# Editing a minibinder against the tail terminator

The target is the tail terminator.

Target sequence: MALIFDAKVALFEAMKATVPADVQCTFAETGDNSRRKQVWLGATTDDDLAPAAMRSGAKPTNVTGYVEAHAVVTTPGNPIDAERAVYAIRDHVKEACGALNADLASVPGLLDVRPESASVESTETTDGAYSALTVRVRVRGRVYQ

Starting binder: SIKAQNEEFFKLLQKLHKDLKEAKAEGKELGFLMLMQRFKFALKDANFPLSDENKKLAEEIFAIAQ

Structure prediction before any mutation:
């Protein structure tokens, strides 16, 4: 079953269309640290990996999964500036989820995509500040097993 | 495949390892801490069994912070 992967791809495309040009947006961590603002997709979890032997046949089932988005921002300024920037990126991820929800038919089986939670951590050093963001995006769909 | 996932992950960890060593040698505290955070995200995101090669490289990266 590939619903969570298909949703992750669709979310990535929506994010590319949504984030500003000064934010590097990639499907995965690339190791490129040349940009001050970066967002990428990371871990996925998928409840349909539970033993399917309890449900045989072609009947549809509802599934829930998660896709995490990570962002980092560095600045020569203070941690407030860095944290404001990661919250702006969080808002762009939310906007991308909204765009995908407006076009659910583009991903077979997809019922819903929502940012469920976000965590932000900021650190100040002698030569600037950084903030890190993780957005946990809930994906719901219906699949045959 | 798990082999292909480990090959790509190895390339990523090699780049992070090099960049972390450079940041430490140059005294770039902000860059070093940010790269360590990205390394931790990459480890958390690896949802496949790591090869022995990748486990060893990850240990070397953690050792840089000590």
């Amino acid at each position: 079953m590939a619903l969570i992967f298909d949703a992750k791809v669709a979310l990535f495309e929506a994010m590319k269309a949504t984030v500003p040009a000064d934010v590097q947006c990639t499907f995965a961590e690339t190791g490129d640290n040349s940009r001050r603002k970066q967002v990428w997709l990371g871990a996925t979890t998928d409840d349909d990996l539970a033993p399917a032997a309890m449900r045989s046949g072609a009947k549809p089932t509802n599934v829930t999964g998660y896709v995490e988005a990570h962002a980092v921002v560095t600045t020569p300024g203070n941690p407030i500036d860095a944290e404001r920037a990661v919250y702006a990126i969080r808002d762009h991820v939310k906007e991308a989820c909204g765009a995908l929800n407006a076009d659910l038919a583009s991903v077979p089986g997809l019922l819903d995509v929502r940012p469920e939670s976000a965590s932000v951590e900021s650190t100040e050093t002698t030569d600037g500040a950084y903030s890190a963001l993780t957005v946990r995006v809930r994906v719901r769909g219906r699949v045959y097993q | 495949s798990i082999k292909a996932q480990n090959e790509e992950f190895f390339k990523l960890l090699q780049k992070l390892h090099k960049d972390l060593k450079e940041a430490k040698a140059e005294g770039k505290e902000l860059g070093f801490l940010m790269l360590m955070q990205r390394f931790k995200f990459a480890l958390k995101d690896a949802n496949f069994p790591l090869s022995d090669e990748n486990k060893k490289l990850a240990e070397e990266i953690f050792a840089i912070a000590q």

Every structure and outcome here is a computed prediction, with nothing measured in a lab.

## The target's D127 loop and H70 strand

What does the edit L30V do in helix 2 of the starting binder?

Prediction: It is expected to help, and this mutant becomes the running best. Valine keeps leucine's contacts with target residues D127 to Y130, including a backbone hydrogen bond to D127, and adds target T74. Binder K15 and E29 also gain hydrogen bonds, so the compact side chain may let the binder settle more closely.

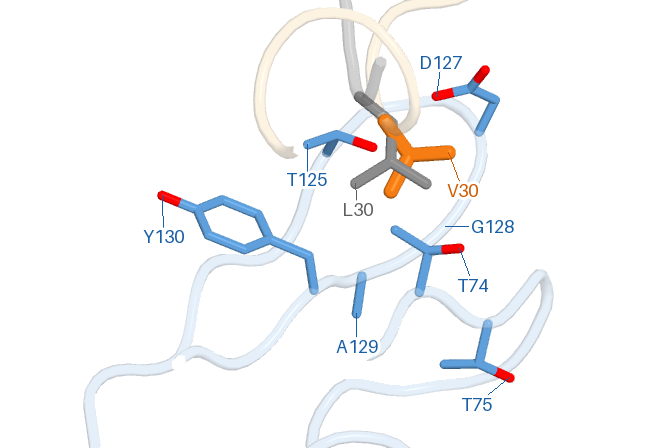
L30V beside target T74 and D127 to Y130, with the old side chain gray, the new one orange and the target's residues blue. Throughout, dashed lines are the polar contacts of just the one model drawn; the discussion ignores those that don't recur across predictions.

How does L12S in helix 1 fare together with D45Y in helix 2?

Prediction: The pair is expected to hurt badly. In the running best, binder L12 rests against target E29 and T30, while binder D45 hydrogen-bonds to target H70 and the A43 backbone. The mutant cannot be placed reliably on the target. Lost nonpolar contact or crowding by tyrosine could be responsible.

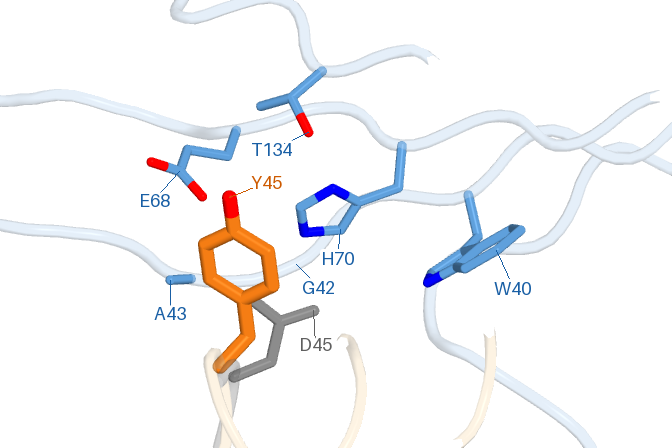
D45Y laid onto the earlier design's pose, near target G42, A43, E68 and H70.

## The strands carrying target Y130 and V72

What happens with L33T in helix 2?

Prediction: The edit is predicted to be neutral and is not kept. Threonine lies against target Y130 as leucine does, suggesting that this spot accepts a smaller, more polar residue. Binder R38 loses its hydrogen bond to the target's D32 backbone at no evident cost.

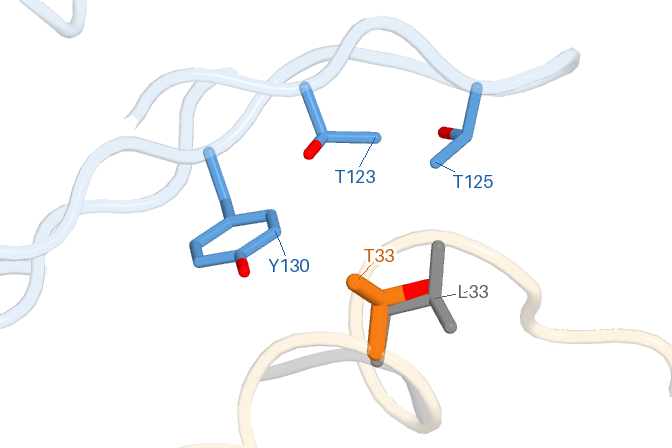
L33T with target T123, T125 and Y130.

What follows from combining M34F and K44Q, both in helix 2?

Prediction: This mutant is predicted to be strongly deleterious. Phenylalanine still meets target V72 and T74, though a rigid ring may fit there less easily than flexible methionine. Glutamine turns the salt bridge with target E68 into a hydrogen bond, giving up the charge attraction. Either edit could account for the drop.

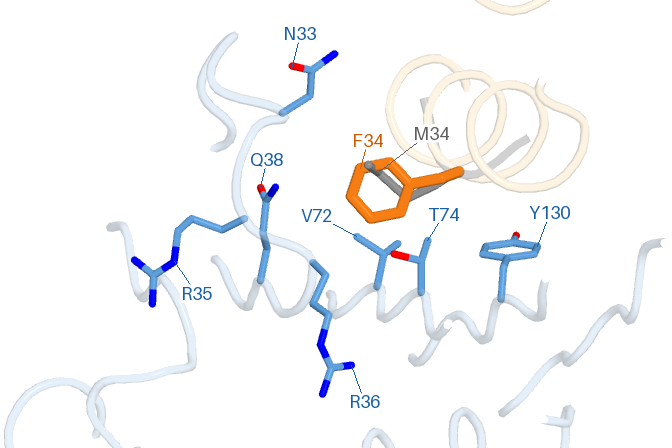
M34F among target residues including V72, T74 and Y130.

How does the binder respond to K28G in its loop plus Q37E in helix 2?

Prediction: The two are expected to hurt considerably. Binder Q37 lies over target Y130 and A132, whereas glutamate loses Y130 and sits near target E121, where like charges probably repel. Binder position 28 only grazes target D127 before and after, although glycine could loosen the binder's loop.

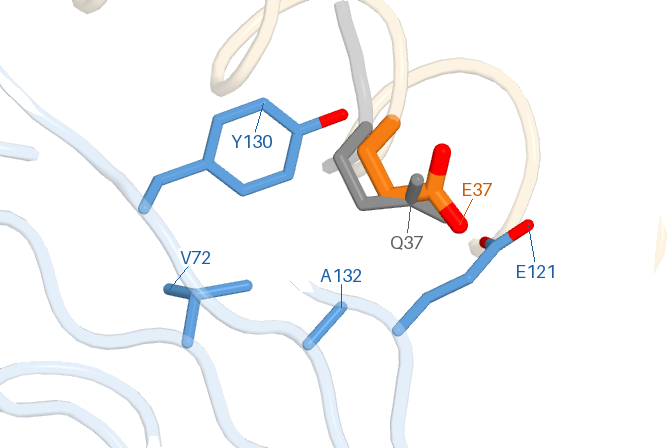
Q37E near target E121, Y130 and A132.

## The target's loops at E29 and D127

What is the effect of isoleucine in each helix, through L12I and V30I?

Prediction: A strongly deleterious effect is predicted. Binder I12 keeps target E29 but loses T30, and binder I30 trades target T74 for T125. Binder K15 and R38 also lose hydrogen bonds to the target backbone at G31 and T30, respectively. Even conservative edits appear able to disturb their neighbours.

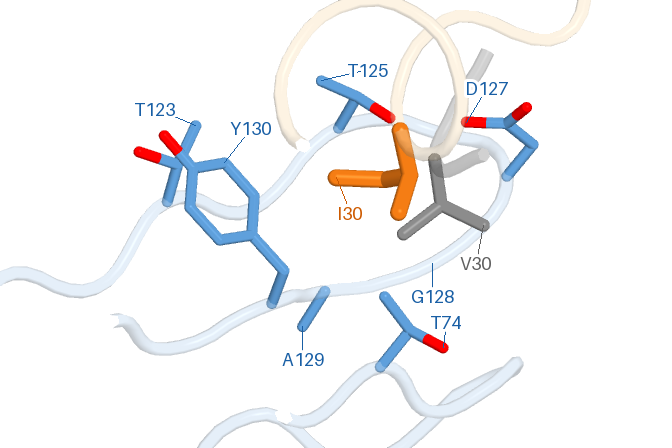
V30I with target T74, T125 and D127 to Y130.

What does L12A do alone?

Prediction: It is expected to hurt severely. Leucine touches target E29 and T30, and with alanine no dependable bound arrangement emerges. Since this edit stands alone, it suggests that leucine's bulk supports the interface or the binder's own fold. It also makes position 12 a plausible contributor to the losses in the serine and isoleucine mutants.

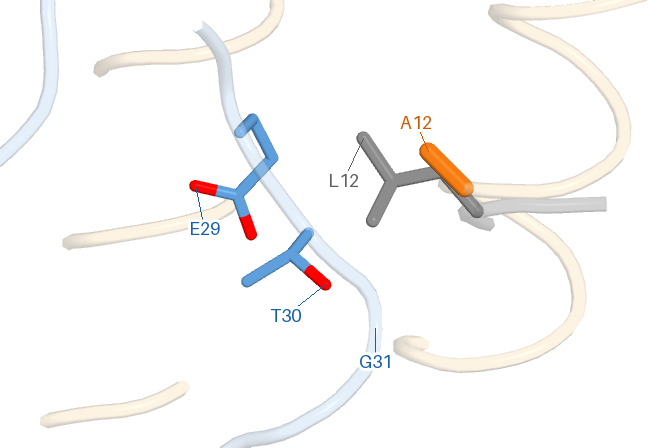
L12A beside target E29, T30 and G31.

Where do V30S and R38T together leave the design?

Prediction: They are predicted to be highly deleterious. In the running best, binder R38 forms a salt bridge with target E29 and hydrogen-bonds to target N33, Q38 and the backbone of T30 and D32. Threonine is probably too short to do this, and serine offers the target's D127 loop less nonpolar surface. The mutant's placement is too uncertain to show its contacts.

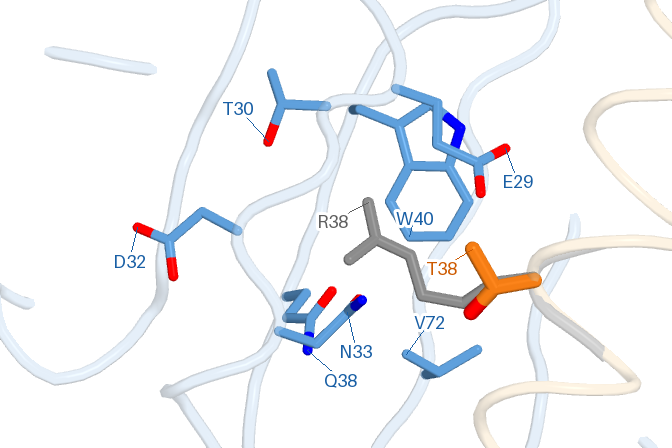
R38T laid onto the earlier design's pose, near target E29, D32, N33, Q38 and W40.

## Around target N33 and W40

What comes of K3R in helix 1 with G31K in helix 2?

Prediction: The pair is predicted to be beneficial, and both edits enter the running best. Binder position 3 has no lasting contact with the target in either form. G31 has none either, and the new lysine only brushes target N33. Some contacts elsewhere disappear, so the contacts do not explain the gain.

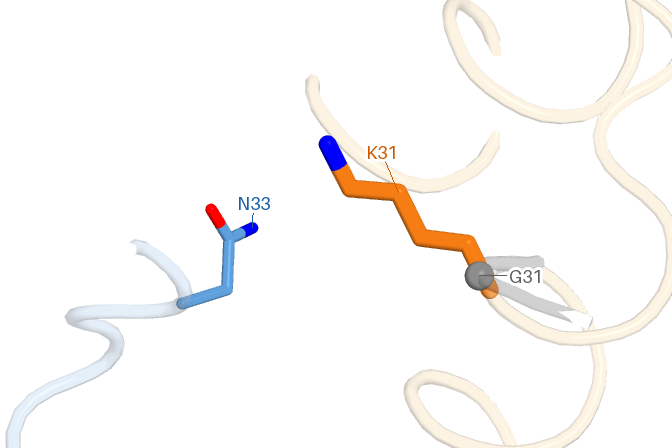
G31K next to target N33.

How do L16F in helix 1 and F41W in helix 2 affect the design?

Prediction: They are expected to help, and both are carried forward. Phenylalanine reaches target E29, where leucine makes no consistent contact. Tryptophan retains target W40, H70 and A132 and extends to V72 and L133, while binder K31 gains a hydrogen bond to target N33. The larger aromatic side chains plausibly cover more surface, though neither can be credited separately.

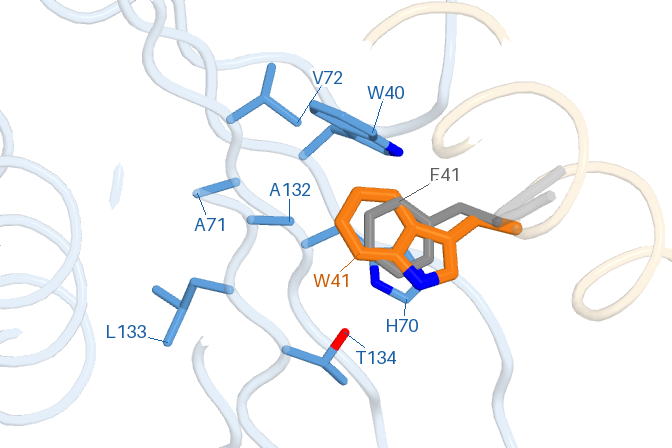
F41W against target W40, H70, V72, A132 and L133.

## Target Y130 and the flanking loops

Does L33H alter the picture?

Prediction: No real change is expected, and leucine stays. Histidine contacts target Y130 just as leucine and threonine do. With such different side chains faring alike, binder position 33 seems undemanding.

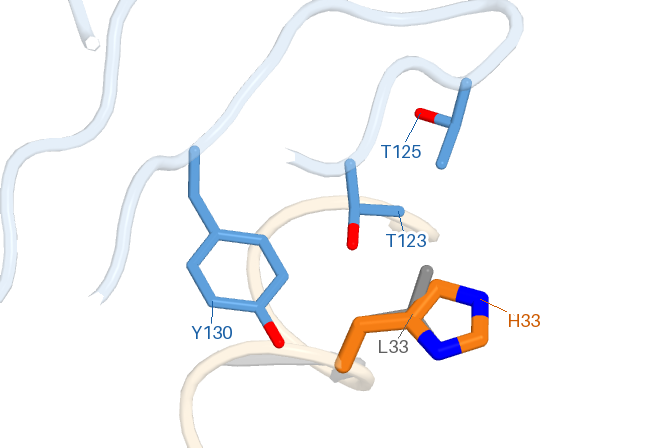
L33H with target T123, T125 and Y130.

What results from the tyrosine edits K15Y and V30Y?

Prediction: This mutant is predicted to be deleterious. Binder K15 rests on target G31, but its replacement only skims target T30. Binder Y30 keeps valine's neighbours yet loses the backbone hydrogen bond to target D127, and binder K31 loses its bond to target N33. Poorer contact with both target loops may explain the result.

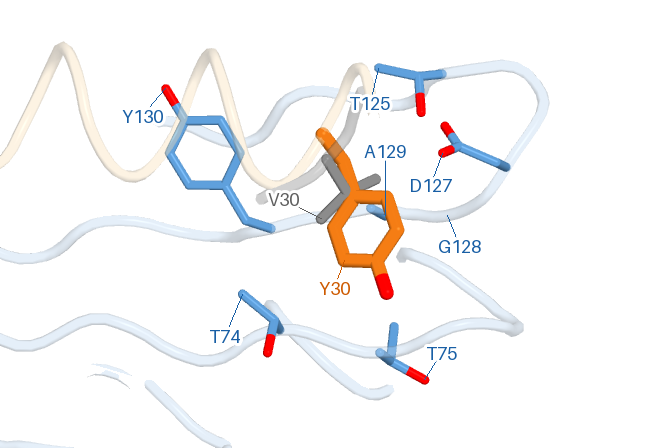
V30Y near target T74, T125, D127, G128 and A129.

How does K15Q fare alongside R38H?

Prediction: The combination is expected to hurt. Histidine stays against target W40 and V72 and hydrogen-bonds to target E29 and N33, but lacks arginine's salt bridge and its bonds to target D32 and Q38. Glutamine makes only faint contact with target G31. Removing positive charge beside this acidic loop may be costly.

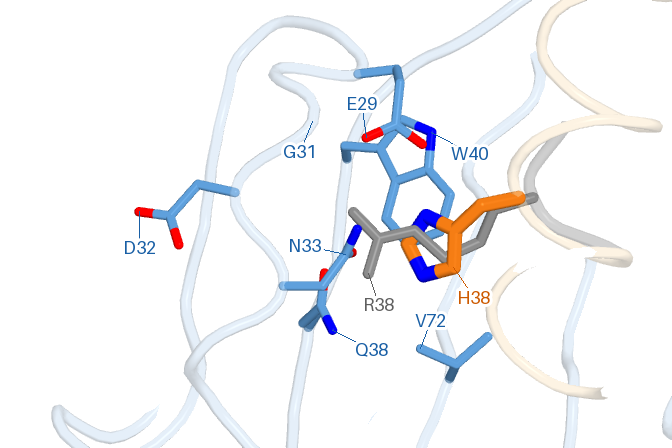
R38H among target E29, D32, N33, Q38, W40 and V72.

What does reversing a charge in binder helix 2 with E29R do?

Prediction: The edit is predicted to be neutral, so the running best stands. Arginine keeps the contact with target T125 and the backbone hydrogen bond to target D127. It also removes a negative charge near D127, and the lack of benefit suggests that this repulsion matters little.

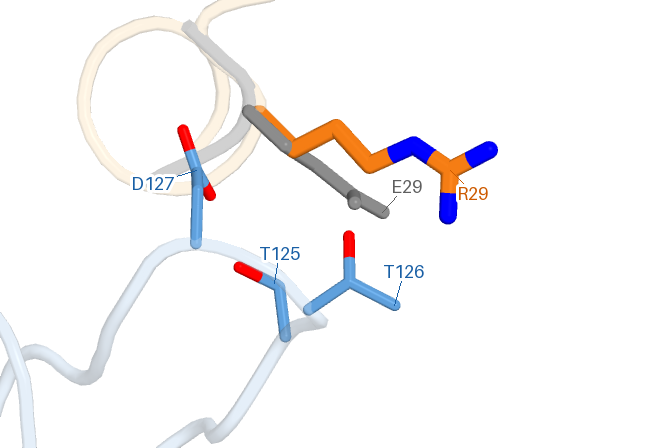
Binder E29R beside target T125, T126 and D127.

What happens when D19S in helix 1 accompanies V30R?

Prediction: The pair is expected to make little difference and is not adopted. Serine preserves aspartate's hydrogen bond to target N33. Arginine keeps the backbone bond to target D127 and adds bonds to the target backbone at T75 and D127, while binder K31 and L35 lose interactions with target N33. Gains and losses may cancel, and position 30 apparently has room for a long, flexible residue.

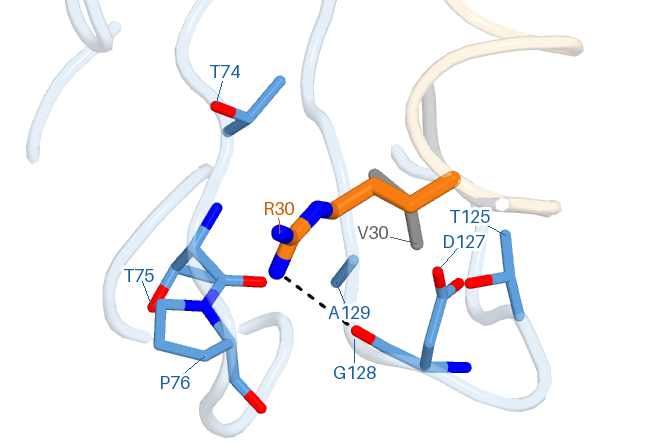
V30R with target T74, T75, T125 and D127 to A129.

What is the effect of V30Y paired with M34W?

Prediction: These edits are expected to hurt greatly. Tyrosine again loses the backbone hydrogen bond to target D127, and here the contact with A129 too. Tryptophan keeps methionine's contacts with target V72, T74 and Y130 and reaches N33, which loses its bond to binder K31. Bulky rings a helical turn apart may push helix 2 out of position.

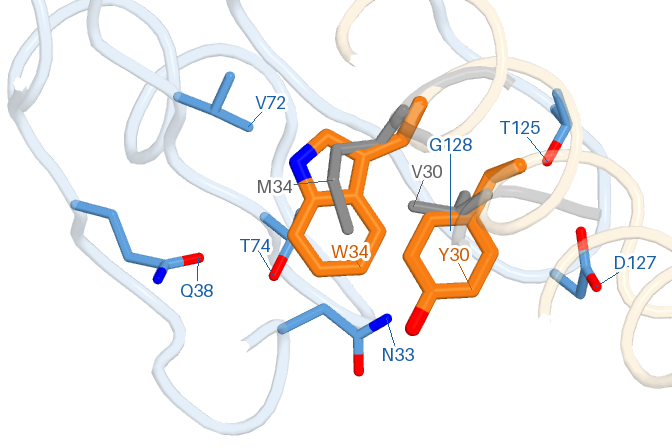
V30Y and M34W near target N33, V72, T74, T125 and D127.

## The whole interface

The best design overall carries K3R, L16F, L30V, G31K and F41W. It is predicted to be far better than the start, with a confidently modelled interface.

Final binder: SIRAQNEEFFKLLQKFHKDLKEAKAEGKEVKFLMLMQRFKWALKDANFPLSDENKKLAEEIFAIAQ

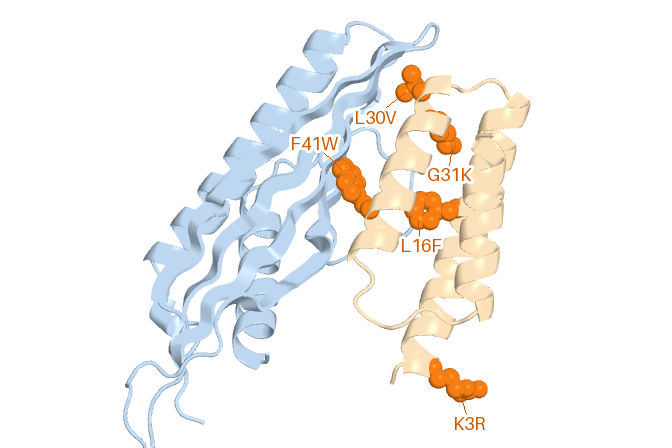
The final complex, with the target pale blue, the binder pale orange and side chains that differ from the start as orange spheres.

The predictions favor a largely nonpolar face on binder helix 2: V30 with its backbone bonded to target D127, flexible M34 over target V72 and T74, and a broad aromatic at 41 against target W40 and H70. Around these they favor binder R38 reaching the target's E29 loop, K44 pairing with target E68, and D45 bonding to target H70 and A43. On binder helix 1, they favor L12 and F16 against target E29, with K15 by target G31. Most of these preferences rest on paired edits and are tentative, while binder positions 29 and 33 tolerate the single edits tried.

The clearest thing to avoid is shrinking binder L12. The paired edits also argue against rings at binder positions 30 and 34, an acid at 37 near target E121, and removal of the positive charges at binder positions 15, 38 and 44.